The target was an isochorismatase family protein from Pseudomonadota.

Target sequence: MMMKADESTLVLIDLQKKLMPVISHGNLMLAESVRLAQIAKLLDVPVIATEQIPEKLGHNDEQISALADQTLSKTHFDACGGGLVEAIADNRKQVVIGGCEAHVCLLQTALSLLAAGFRVWVVENATGSRHDNDRDAALERMQQAGAVIVTLEMVAFEWMRDCEHPRFREVQKLIK

Starting minibinder sequence: MYAVYILYYYDDDGDEEISTVQFKAGSLEEAKEKIEEFIRDNNVKEALFVRIRDLESGKVQRLPHYARR

The two are predicted to dock like this:
């Protein structure tokens, strides 16, 4: 099954500014996540961001905060325990997801979304952990549970479907 | 207090480029005025996504697409 822009929600887990320096390749992962959110806004896909205990860990990167339609503060690692399912529009059963840490909040959220009947796509280069082996193991576990591992280009082109899409030129600039 | 985000095209010596800007404003009217000024004063060809967020309530307003005149 391909992703559909009118059935998708972009979910970005805990891209908190103070945490990025300790995430392996954190600056690259954050840049990918910002591009993904920009593409989502150009294609009218809702963006929900989360923050783990922001009073202690600080807020998300400023671009992520600006691009998100909602930002959910949580104490649960699993964002579904923090109200994520209720925040997703009833008619949107596809979730495109990224964030950190891949093996903690992202993993638990992805597994809970799958159990709740959502179809889940994980954007590989928009995920991160402090250690690469944790990230790699988390991605494999999510895939075995039924999530689909994708790249940013796969998301963009499936949402657009057609090179004649009105936003094709603008989205292509963000990919490059 | 309001936070403004603009994703926009500009012309960099013959090439179209995409960039972002963020700033704050004390009122919704001031935010709209600053958006217009930014577009006018900064060689913006097209403002692709413009959002104003009320920092106290969290409520958002997405503004219409702005094309350079």
């Amino acid at each position: 099954m391909m992703m559909k822009a009118d059935e998708s929600t972009l979910v970005l887990i805990d891209l908190q500014k103070k945490l990025m320096p300790v995430i392996s390749h954190g600056n690259l992962m954050l840049a990918e996540s910002v591009r993904l959110a920009q593409i989502a806004k150009l294609l009218d896909v809702p963006v929900i961001a989360t923050e783990q205990i922001p009073e202690k860990l600080g807020h998300n990167d400023e671009q992520i905060s600006a691009l998100a339609d909602q930002t959910l503060s949580k104490t649960h690692f699993d964002a579904c325990g923090g109200g994520l399912v209720e925040a997703i529009a009833d008619n949107r059963k596809q979730v495109v997801i990224g964030g950190c840490e891949a093996h903690v909040c992202l993993l638990q959220t992805a597994l809970s979304l799958l159990a709740a009947g959502f179809r889940v796509w994980v954007v590989e280069n928009a995920t991160g952990s402090r250690h690469d082996n944790d990230r790699d193991a988390a991605l494999e576990r999510m895939q075995q549970a039924g999530a689909v591992i994708v790249t940013l280009e796969m998301v963009a082109f499936e949402w657009m479907r057609d090179c004649e899409h009105p936003r094709f030129r603008e989205v292509q600039k963000l990919i490059k | 207090m309001y936070a403004v985000y603009i994703l926009y095209y500009y012309d960099d010596d013959g090439d179209e480029e995409i960039s972002t800007v963020q700033f704050k404003a004390g009122s919704l009217e001031e935010a709209k005025e600053k958006i217009e000024e930014f577009i006018r004063d900064n060689n913006v060809k097209e403002a692709l996504f413009v959002r104003i967020r009320d920092l106290e309530s969290g409520k958002v307003q997405r503004l219409p697409h702005y094309a350079r005149r």

Every judgement of binding, like every structure, came from a computed prediction rather than a measurement.

The first candidate, F49->Y in strand 3 of the binder, was predicted to be deleterious. The mutation added only a hydroxyl to an aromatic ring. Neither this candidate nor the starting design could be placed reliably on the target, so no contact explained the result.

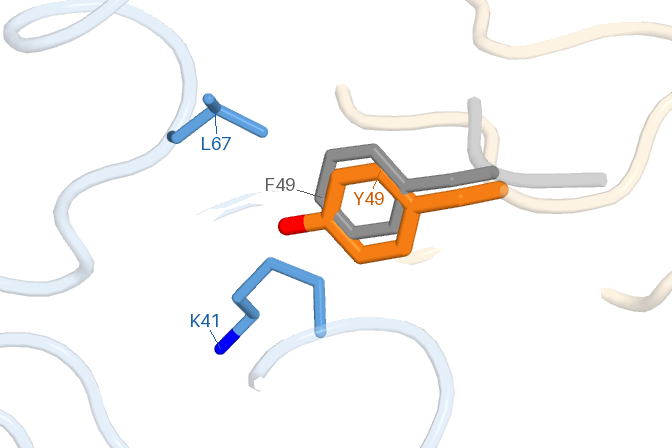
Binder mutation F49->Y with target K41 and L67, the old side chain in gray, the new one in orange and target residues in blue. In every panel, a dashed line is a polar contact in that particular model; a bond that most other predictions lack is treated as absent in the text.

L48->Q + R53->Y, both in strand 3, was expected to hurt. One mutation made a hydrophobic side chain polar, and the other exchanged a positive charge for an aromatic ring. The binding mode remained uncertain, and neither could be blamed alone.

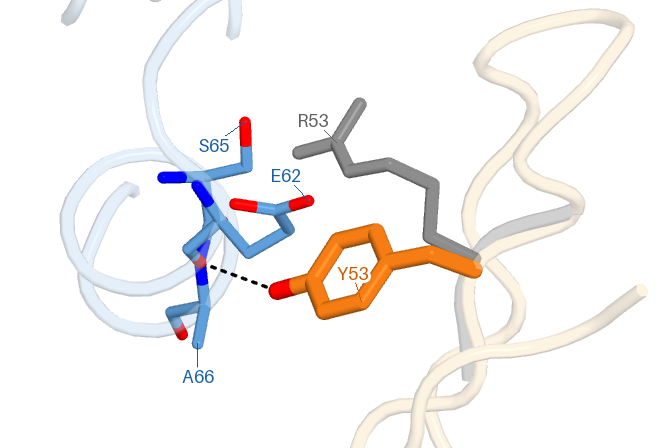
R53->Y with target E62, S65 and A66, the old binder superimposed on the new pose.

For Q22->Y + R51->S, the prediction was neutral. Strand 2 gained an aromatic ring, while strand 3 traded a long cation for a small polar group. With no trustworthy pose to interpret, two negligible effects could not be distinguished from opposing ones. The starting design remained the parent sequence.

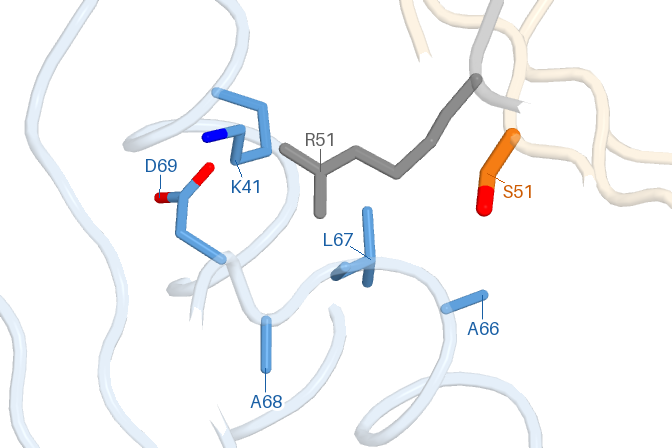
R51->S with target K41, A66, L67, A68 and D69.

Y5->Q + R51->E was predicted to be deleterious. The pair removed a ring from strand 1 and reversed a charge in strand 3, but the complex was too uncertain to assign contacts to either.

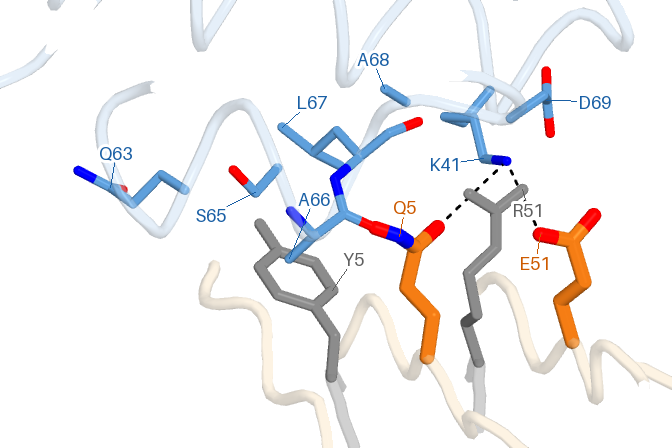
Y5->Q + R51->E with target K41, Q63 and S65 through D69.

On its own, Y5->L was expected to hurt. Leucine kept hydrophobic character but gave up the ring and hydroxyl, suggesting that greasiness alone was insufficient here. No dependable pose was available to support that inference.

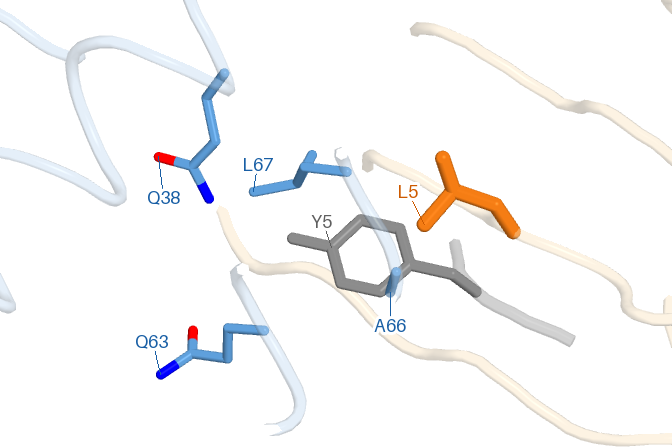
Y5->L with target Q38, Q63, A66 and L67.

The candidate carrying R51->Y was predicted to be deleterious. A flexible, charged side chain became a rigid, neutral one, but the binder's placement stayed unresolved, as did the cause.

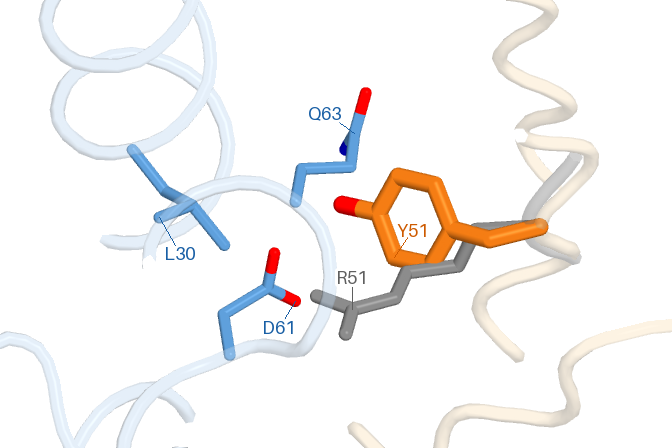
R51->Y with target L30, D61 and Q63, the old binder superimposed on the new pose.

Combining Y5->W + R51->H was expected to hurt. It enlarged the ring in strand 1 and put an imidazole in strand 3, again without a credible arrangement on the target.

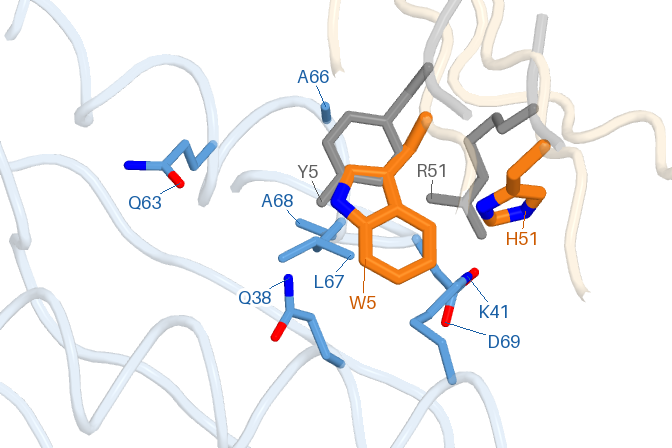
Y5->W + R51->H with target Q38, K41, Q63 and A66 through D69.

Y5->T + L48->K was predicted to be deleterious as well. Both mutations reduced the hydrophobic surface of the strands, a possible cause that the uncertain pose could not confirm. The parent sequence was still unchanged.

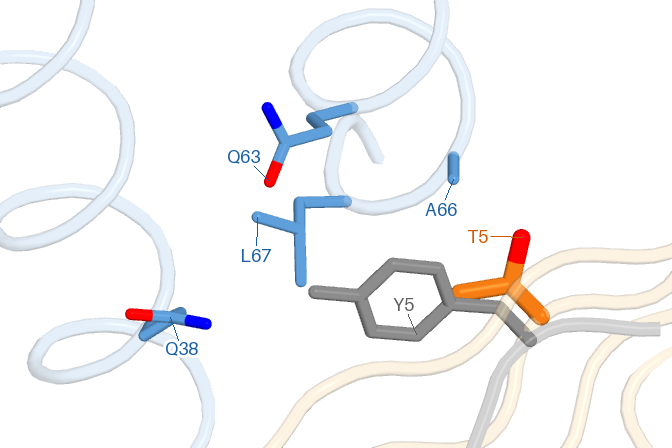
Y5->T with target Q38, Q63, A66 and L67.

R62->E, a charge reversal in strand 4, was predicted to be beneficial and was carried forward. The binder could now be placed on the target with confidence. The new glutamate, however, lay near the similarly charged target D69, so its own contact did not explain the gain.

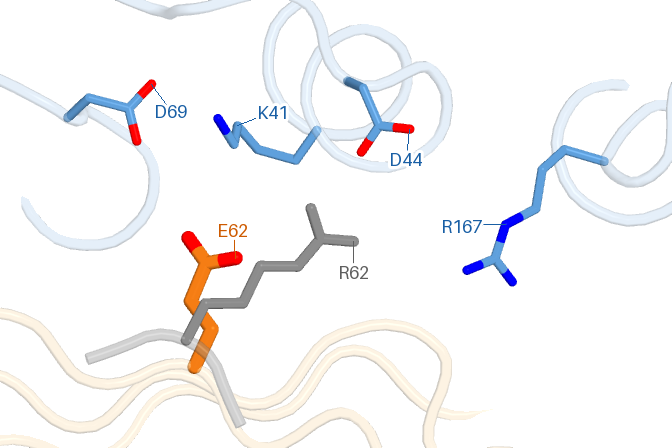
R62->E with target K41, D44, D69 and R167.

On this parent sequence, Q22->D + K45->Y was expected to hurt. Binder Q22 had rested against target E62, while binder K45 in strand 3 had lain near another positive charge, target R169. After the mutations, the pose was no longer reliable. An aspartate beside target E62 may have been repelled, although its effect was not isolated.

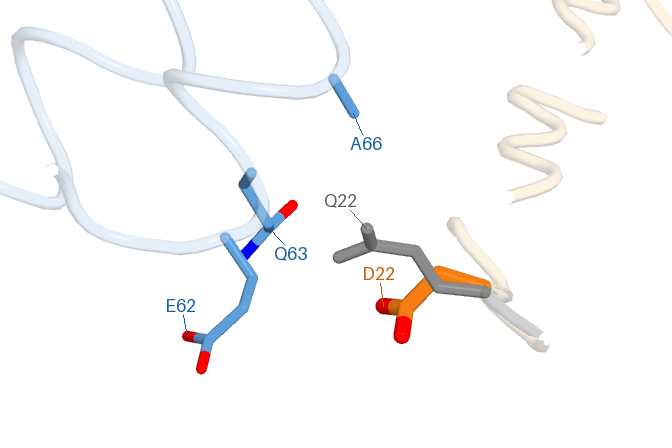
Q22->D with target E62, Q63 and A66.

Y9->L in strand 1 was predicted to be strongly beneficial and entered the parent sequence. The tyrosine had hydrogen-bonded to target R169 and packed against both R169 and K173, whereas leucine kept only the K173 packing. Binder E16, meanwhile, gained packing and a salt bridge with target K173. The smaller side chain plausibly let this charge pair form, outweighing the lost hydrogen bond.

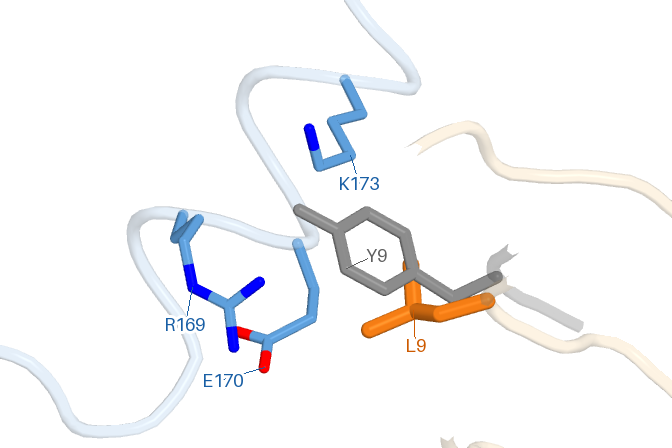
Y9->L with target R169, E170 and K173.

D41->E + R51->S was expected to help, and both mutations were retained. Binder position 41, in the helix, made no persistent target contact with either side chain. Binder R51 had formed a salt bridge with target D69 and hydrogen bonds to the backbone of A66, L67 and A68, but had also sat near the positive target K41. Serine kept only the bond to A66. Binder R53 lost its bonds to the backbone of target S65 and A68 and instead lay against S65. Relief of repulsion from K41 may have contributed, although serine was never tested alone and its earlier pairing had been neutral.

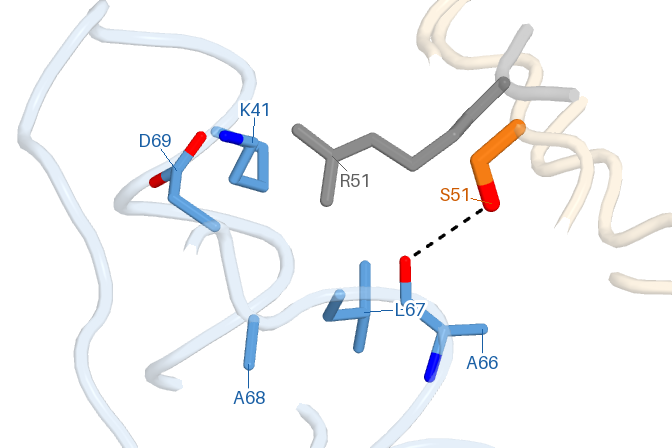
R51->S with target K41 and A66 through D69.

F49->Y + E62->R was predicted to be beneficial and became the parent sequence. Binder Y49 preserved the ring's packing against target K41 and L67 and added a hydrogen bond to the A66 backbone. Binder E62 had by then formed a salt bridge with target K41, while still near D69. The restored arginine instead paired with target D44 and hydrogen-bonded to the K41 backbone, despite approaching that lysine's charge. Binder K45 also ceased to lie close to target R169. Since both Y49 and R62 had been disfavored in the starting background, their value probably depended on the surrounding sequence, and neither could take sole credit.

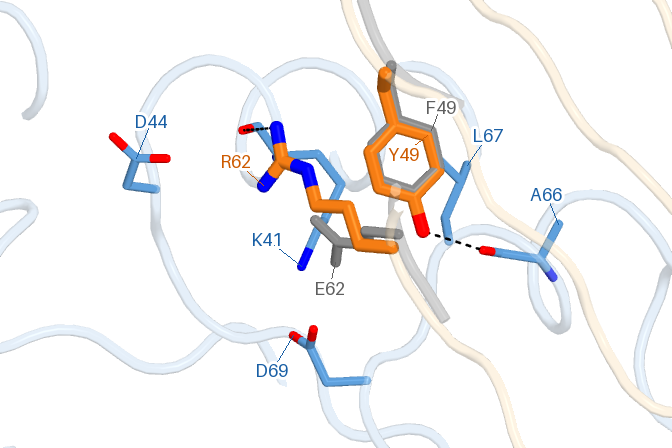
F49->Y + E62->R with target K41, D44, A66, L67 and D69.

I18->V + R53->F was expected to hurt severely. Valine in strand 2 still touched target K173 and L174, and phenylalanine, like arginine, touched target S65. Binder V60 gained contact with target D69, while binder L9 lost the packing it had acquired against target E170. These modest changes did not account for so large a decline. Looser packing by valine and loss of the arginine's charge were both possible causes.

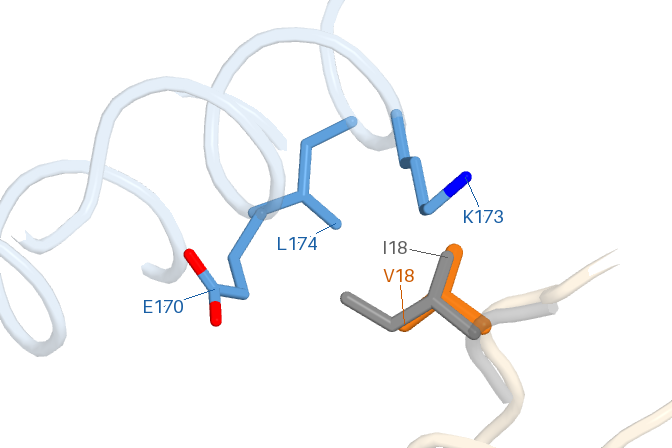
I18->V with target E170, K173 and L174.

For Y5->V, the prediction was strongly deleterious. The tyrosine had hydrogen-bonded to target Q38 and Q63 and lain across Q63, A66 and L67, whereas valine reached only A66. The binder shifted, losing the contact of its L9 with target E170 and the backbone hydrogen bonds linking its E16 and Y49 to target K173 and A66, respectively. Binder R62 also approached the positive target R167. New hydrogen bonds from binder T20 to target Q38 and from binder R53 to the target A68 backbone did not compensate. Tyrosine thus appeared to anchor the pose through ring and hydroxyl together, consistent with the poorer showing of every candidate that replaced it.

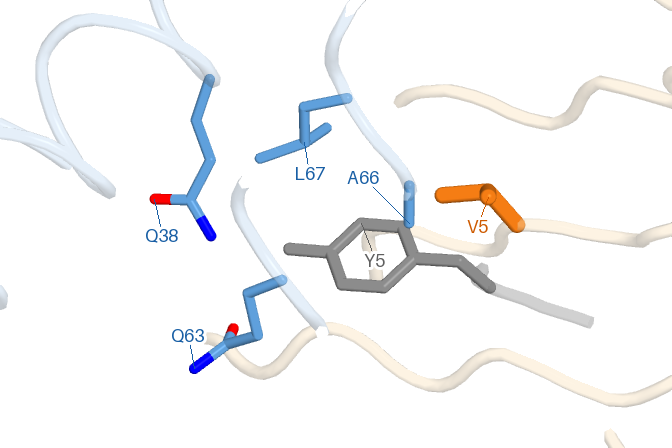
Y5->V with target Q38, Q63, A66 and L67.

T20->N in strand 2 was predicted to be neutral and was not kept. Both small polar side chains only grazed target Q38 and Q63, which probably left little to gain or lose.

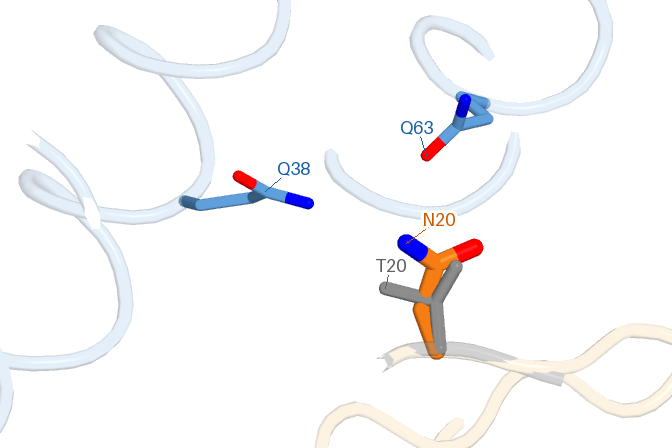
T20->N with target Q38 and Q63.

The best candidate overall carried Y9->L + D41->E + F49->Y + R51->S, with binder position 62 returned to arginine. It had a confidently modelled interface and was predicted to bind far better than the starting design.

Its sequence was: MYAVYILYLYDDDGDEEISTVQFKAGSLEEAKEKIEEFIRENNVKEALYVSIRDLESGKVQRLPHYARR

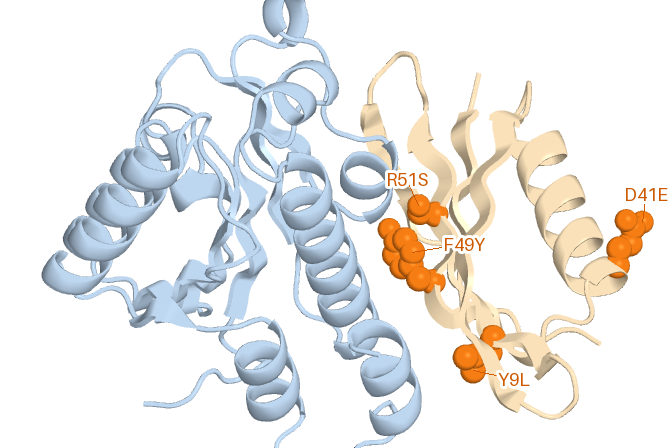
The whole final complex, with the target in pale blue, the binder in pale orange and side chains that differ from the start as orange spheres.

Taken together, the predictions favored a binder whose strands laid hydrophobic side chains against the target's helices, supported by hydrogen bonds and salt bridges. Tyrosine was preferred at binder position 5, where it bonded to target Q38 and Q63 and covered A66 and L67. Aliphatic residues supplied further packing: binder L7 against target Q38 and L42, binder L48 against target L42 and E170, binder L9 against target E170 and K173, and binder I18 against target K173 and L174. In the best background, tyrosine at binder position 49 and a small serine at 51 both engaged the target A66 backbone. Charged residues completed the interface, with binder E16 pairing with target R169 and K173, binder E46 with target R167, and binder R62 with target D44.

The predictions argued against replacing binder Y5 and against a bulky tyrosine at position 9. With less certainty, because the mutations came in pairs, they also disfavored a polar or charged residue at binder position 48, an acid at 22, and a shorter side chain at 18 combined with an aromatic one at 53.